# A nanobody against the helical face of a CRISPR-associated protein

The target, a CRISPR-associated protein from Bacillota (possibly a single domain of it): MSENIFINFSNHPSNRWSNEQKKAALNYGEIIDIPFPSVDSNGDESYIKETGNKMIERIMSYHPKAVLCQGEFTLAYYIISALMRNEIIVLAACSNRNVKEDGNKKIVEFNFVRFRSYIA

The starting binder, a nanobody of 123 residues: EVQLVESGGGLVQPGGSLRLSCAASGFTFSFAYMSWVRQAPGKGLEWVATIGKSGDKTDYVDSVKGRFTISRDNAKKSLYLQMNSLRAEDTAVYYCAALMIHDSSGRNFSSYRGQGTLVTVSS

The two are predicted to dock like this:
Amino acid sequence: MSENIFINFSNHPSNRWSNEQKKAALNYGEIIDIPFPSVDSNGDESYIKETGNKMIERIMSYHPKAVLCQGEFTLAYYIISALMRNEIIVLAACSNRNVKEDGNKKIVEFNFVRFRSYIA
Amino acid sequence: EVQLVESGGGLVQPGGSLRLSCAASGFTFSFAYMSWVRQAPGKGLEWVATIGKSGDKTDYVDSVKGRFTISRDNAKKSLYLQMNSLRAEDTAVYYCAALMIHDSSGRNFSSYRGQGTLVTVSS
């Protein structure tokens, strides 16, 4: 009996999520936050592979049921592709963007809708 | 027949030190990314540290930074965790974990975890 684990590999800590988003993640398993790393703009493809492989090891050390992966596009794509190739469920959080006006201000709100699987 | 065998666990007083070892076989050790993870009694898994293939790229969970040092010896196919200034909350079963990359693209990998070694930090 292994505990199911949901990895939040993003820069939105789970303690800031709506109750709806937390409930959706808990259907996969216990939520573990792994912050998405800062990606050096000067780094080349070798840097992306090395950083990516280290992060894949950190993620896989939990043997997760599912991974939410959102961050800098080139590193995220490398990690998503590797995890999916090895049959890990990889997700993105889908939200509606709502704009409200309050006097002469604009207020932008993001409301969680669902997790959606990456597809190849 | 990949094997990861941890050793070096035991009972130690707070403030003490232990060095864990993990002997690896059945894969090309120098191609693997290695981690230590731990599981405290009644709790979930917690990642502790990761080391890159050459040994010069390391990361640690904040709670152990400055106290624990991950290292590896590729010639001996061994991974180590030097644990200093141990605290009661470090009590856990410590597991060695490996990620083996099978191709140059990094898209095909295998993940392994050993059976663990118990560290108890108690007065």

The site centres on a target helix that presents the charged and polar residues E50, N53, K54, E57 and R58. Beside them, I56 and M60 form a nonpolar patch with A82 of a second helix. The nanobody meets this surface with its complementarity-determining regions (CDRs) and part of its framework. Residues are numbered sequentially along each chain, without an antibody numbering scheme.

Every structure and binding outcome described here is computed, and none is measured. Each trial makes its replacements in the working design, the best variant up to that point, and is judged against it.

## CDR1 and the central helix

With M34->L, the binder is predicted to hold the target more avidly. Methionine and leucine alike only graze target E57 from this CDR1 position, and binder V37 loses its contact with target S61. The contacts do not explain the gain, although leucine may sit better within the nanobody itself. L34 enters the working design.

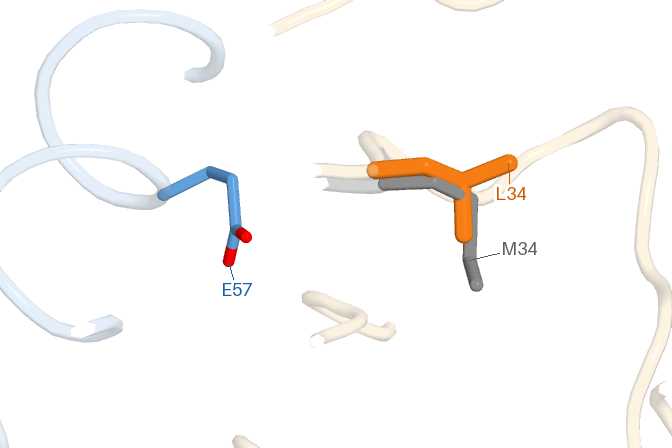
M34->L near target E57, with the old side chain in gray, the new one in orange and the target in blue. These views use one predicted model apiece and draw its polar contacts as dashes; the description keeps to bonds found in a majority of the models.

When T50->E and L99->N are applied together, the model indicates that binding should weaken sharply. In the working design, binder T50 rests against target K54, and binder L99 against target I56 and E57. The variant cannot be placed reliably on the target. Either a new charge in CDR2 or the loss of nonpolar surface in CDR3 could be responsible, and neither replacement is kept.

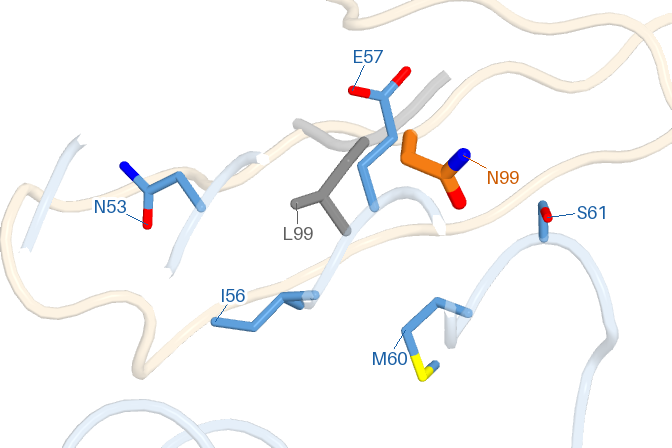
L99->N among target N53, I56, E57, M60 and S61.

## The flanks at target K54 and R85

Predicted binding by the variant with D59->R and G106->D trails far behind that of the working design. Binder D59 forms a salt bridge with target K54, which arginine would confront with a like charge. Binder G106 lightly brushes target N53, Y78 and A82, where an aspartate may lack room. Both explanations are inferences, since the variant has no dependable pose and the replacements are not tested separately.

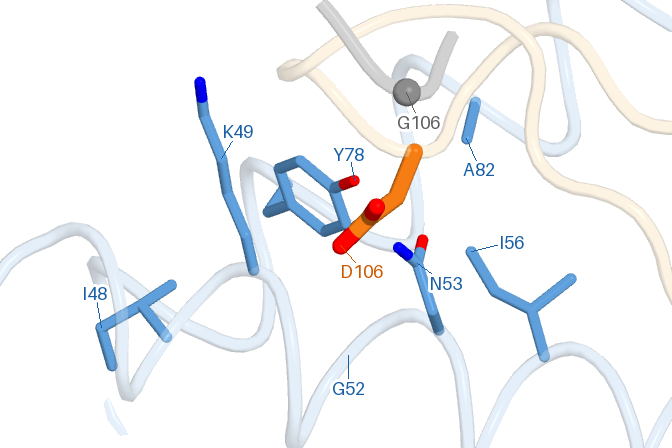
G106->D near target N53, Y78 and A82, with the variant laid onto the earlier design's pose.

R107->L is expected to render the binder less potent. Arginine at this CDR3 position lies close to the like charge of target R85. Leucine removes that pairing, settles against target S81, A82 and R85, and keeps the backbone hydrogen bond to target N86. Locally the exchange looks favorable, but binder S35 loses its backbone hydrogen bond to target E57. A cost at the centre may outweigh a better fit at the edge, and R107 stays.

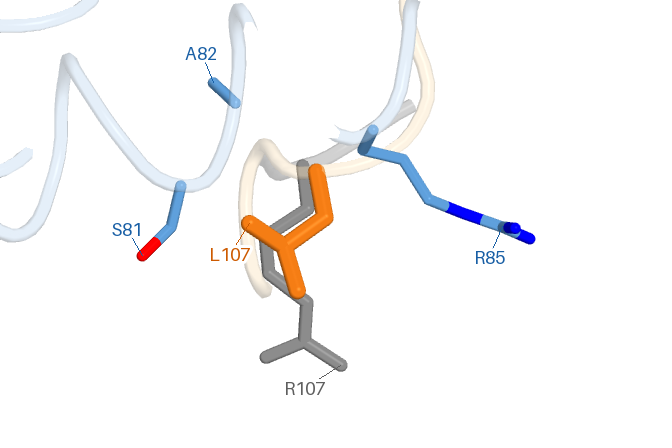
R107->L beside target S81, A82 and R85.

## Along the helix from target E50 to S61

The next trial tests Y33->H, and the computed verdict is a large loss. Binder Y33 lies across target E50, N53, K54 and E57 and makes a hydrogen bond to E50. With histidine, no convincing complex emerges. The smaller ring probably cannot both cover this stretch of helix and reach the glutamate as tyrosine does.

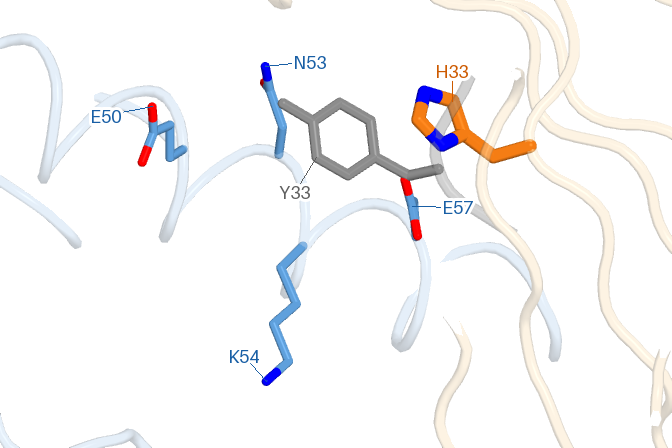
Y33->H opposite target E50, N53, K54 and E57.

Following A97->K, the modelled complex is far less stable. Binder A97, at the base of CDR3, sets its methyl group against target S61, whereas the lysine variant finds no well-defined position on the target. Where a side chain as short as alanine already reaches the partner, a long, charged one is likely to lack both space and water.

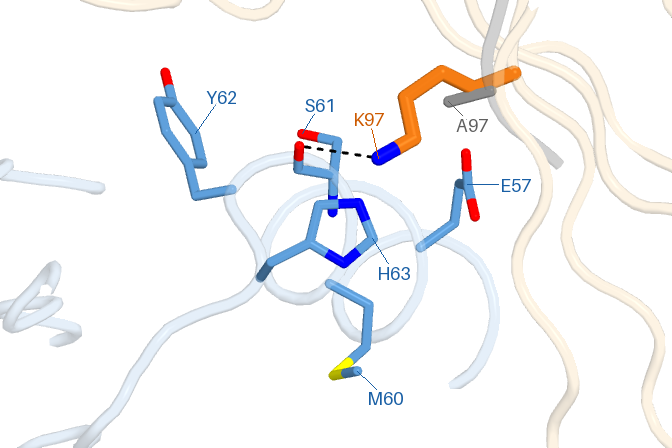
A97->K near target E57, M60, S61, Y62 and H63.

With L99->Y, the binder is expected to bind much less avidly. Leucine fits against target I56 and E57, with a backbone hydrogen bond to the latter, while the tyrosine variant yields no trustworthy pose. The position seems to suit a medium-sized aliphatic side chain. The earlier asparagine variant agrees with this reading, although it also carries another replacement. The working design still differs from the start only at position 34.

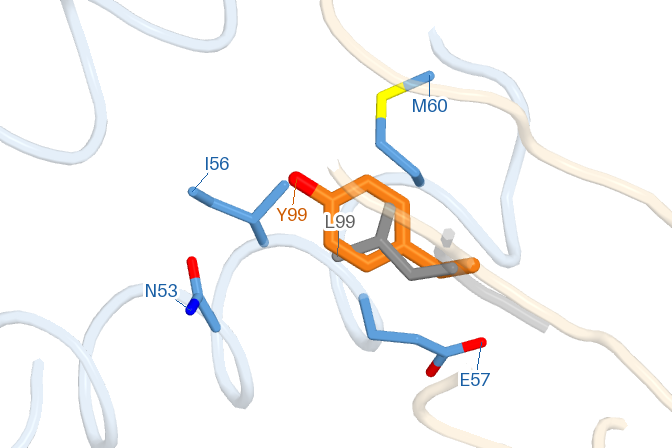
L99->Y among target N53, I56, E57 and M60.

## The CDR3 loop and the CDR2 edge

When M100->V is applied, the prediction is that binding should strengthen. Neither residue makes a persistent contact with the target, so the interface offers no direct explanation. Valine, which branches close to the backbone, may help to steady CDR3 between the contacting binder residues L99 and I101. V100 is carried forward.

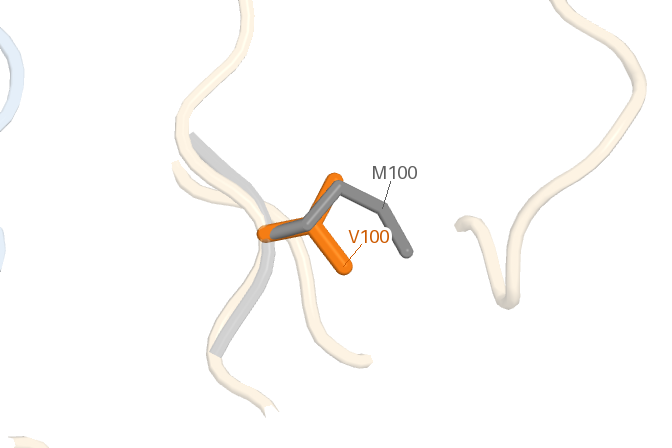
M100->V, with no target residue close enough to be drawn.

Computed binding by the variant with K57->S and I101->H surpasses that of the working design. Binder K57 lies against target K54, placing two positive side chains together. Serine instead touches both target E50 and K54 and forms hydrogen bonds with them. At binder position 101, histidine meets target N53 as isoleucine does.

Elsewhere, binder T50 gains contact with target E57, binder D59 closes against target K54, and binder S111 bonds to the backbone of target M60, while binder L99 gives up its backbone hydrogen bond to target E57. The serine has the more visible effect on contacts, but the credit cannot be divided. Both replacements join the working design.

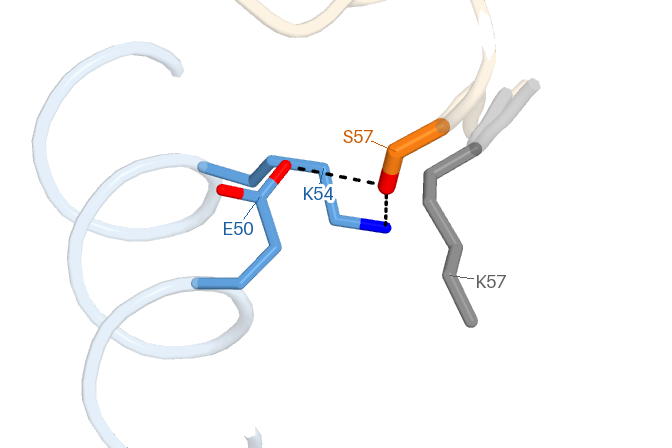
K57->S beside target E50 and K54.

S57->W renders the binder far less potent in the prediction. Tryptophan still leans on target K54 but makes none of the serine's hydrogen bonds. Binder Y33 also loses its hold on target E50 and K54, while framework residues V37 and L45 pick up contacts with target S61 and I5. The bulky ring appears to lever this end of the interface away from the helix, and serine is retained.

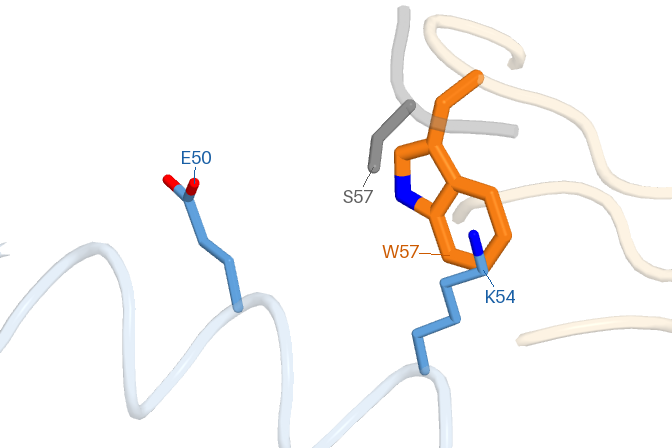
S57->W beside target E50 and K54.

## The bases of the loops

For L34->V together with S111->G, the modelled verdict is a heavy loss. Valine, like leucine, only skims target E57. Binder S111 touches target M60 and makes hydrogen bonds to its backbone and to target H63, whereas glycine offers only a backbone bond to H63. Binder T50 also parts from target K54 and E57, binder S57 loses its bond to target E50, and binder R107 approaches the like charge of target R85. The missing hydroxyl, altered packing beneath CDR1, or both may be the cause.

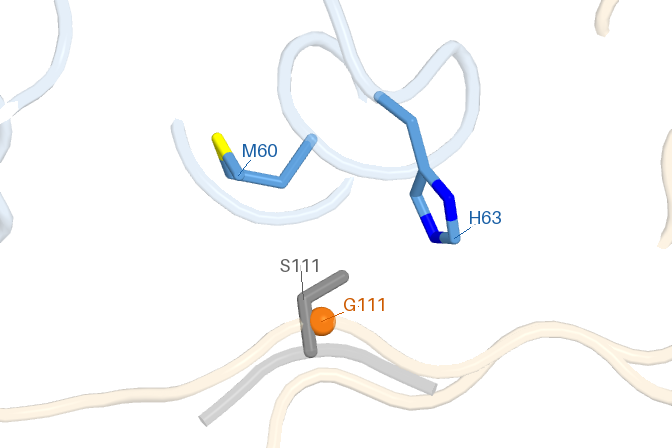
S111->G near target M60 and H63.

Following G52->Y, the complex is predicted to be much less stable. Binder G52 in CDR2 sits just within reach of target E50. Tyrosine gains a contact with target K54, and binder S105 gains a backbone hydrogen bond to target Y78. However, binder Y33 separates from target E50, and binder S35 loses its backbone bond to target E57. As with tryptophan at binder position 57, added bulk seems to displace more valuable contacts.

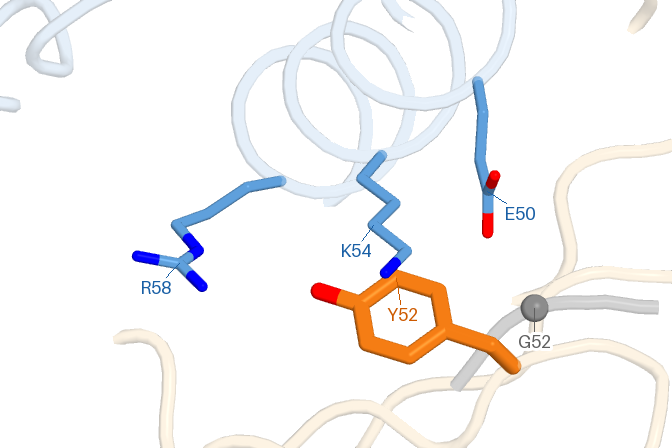
G52->Y near target E50, K54 and R58.

## Around target E57 and the nonpolar patch

With S35->N, the modelled binder grips the target far less avidly. Asparagine, like serine, touches target E57 and forms hydrogen bonds with it, and binder L99 regains its backbone bond there. Yet CDR2 loosens: binder T50 leaves target E57, binder S57 loses its bond to target E50, and binder D59 no longer presses against target K54. The longer side chain may preserve its own bonds at the expense of its neighbours' fit.

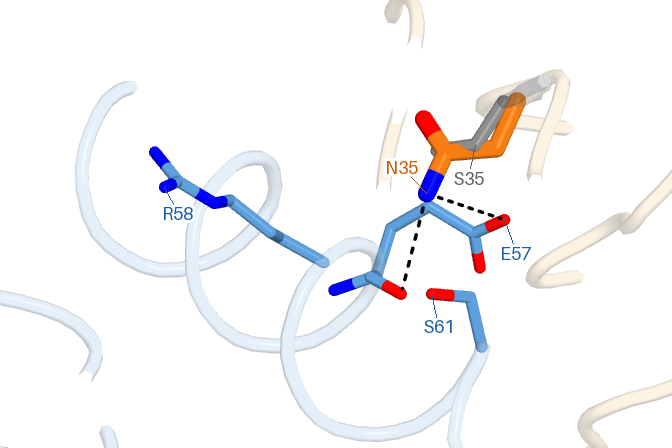
S35->N opposite target E57, R58 and S61.

When A97->R and F109->D are applied, computed binding weakens greatly. In the working design, binder A97 meets target S61, and binder F109 covers target I56, M60, A82 and N86. The variant adopts a different pose, in which the arginine forms a salt bridge with target E30 and touches I32, while the aspartate bonds to target H63. Crowding at position 97 and loss of the aromatic ring could each unseat the original arrangement, and the new polar contacts do not appear to compensate.

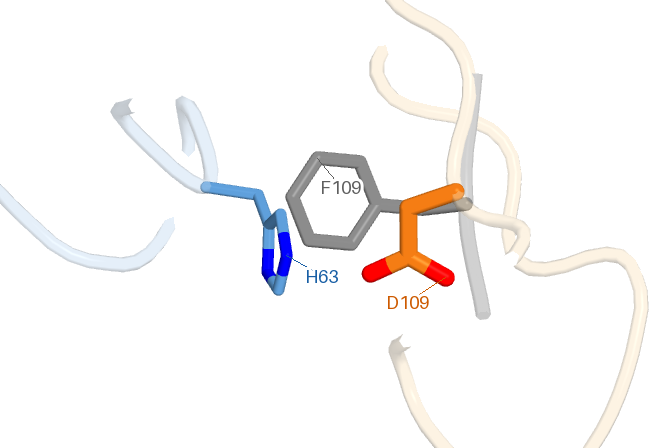
F109->D near target H63, with the old binder laid onto the new pose.

Predicted binding by the A98->N variant falls far short of that of the working design. Both residues make only glancing contact with target E57. Binder L99 regains its backbone bond to that glutamate, but binder T50 and D59 lose close contact with target K54, and binder S57 loses its bond to target E50. The effect is probably indirect, with the larger side chain disturbing how the loops sit. Alanine stays.

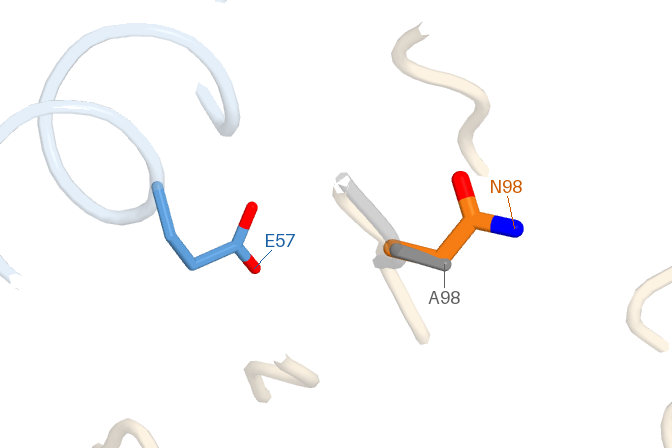
A98->N near target E57.

## The assembled interface

The best design of the series carries M34->L, K57->S, M100->V and I101->H. It is predicted to bind far better than the start, and its interface is modelled with confidence.

Its sequence: EVQLVESGGGLVQPGGSLRLSCAASGFTFSFAYLSWVRQAPGKGLEWVATIGKSGDSTDYVDSVKGRFTISRDNAKKSLYLQMNSLRAEDTAVYYCAALVHHDSSGRNFSSYRGQGTLVTVSS

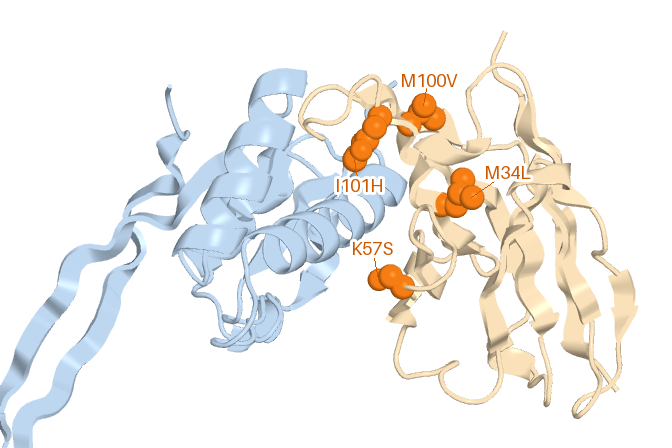
The whole final complex, with the target in pale blue, the binder in pale orange and the side chains that differ from the start as orange spheres.

The predictions favor a binder that matches the polar face of the helix closely. On the binder, this means tyrosine at 33 to span target E50 to E57, a small hydrogen-bonding serine at 35 for target E57, and an acid at 59 opposite target K54. Serine at 57 and histidine at 101 are favored as a pair. The nonpolar patch is covered by the binder's aliphatic L99 and aromatic F109. Around it, binder R107 bonds to target N86, binder S111 to target M60 and H63, and framework W47 lies against target R58 and Y62. Support for binder D59, F109 and S111 comes from contacts and paired replacements only, and W47 is untested.

Positions with little direct contact matter too, with leucine favored over methionine at binder position 34 and valine over methionine at 100. The predictions disfavor added bulk at binder positions 35, 52, 57, 97, 98 and 99, a smaller ring at 33, and leucine at 107. Across the series, they favor keeping CDR1 and CDR2 seated on target E50, K54 and E57 over adding a contact that disturbs that fit.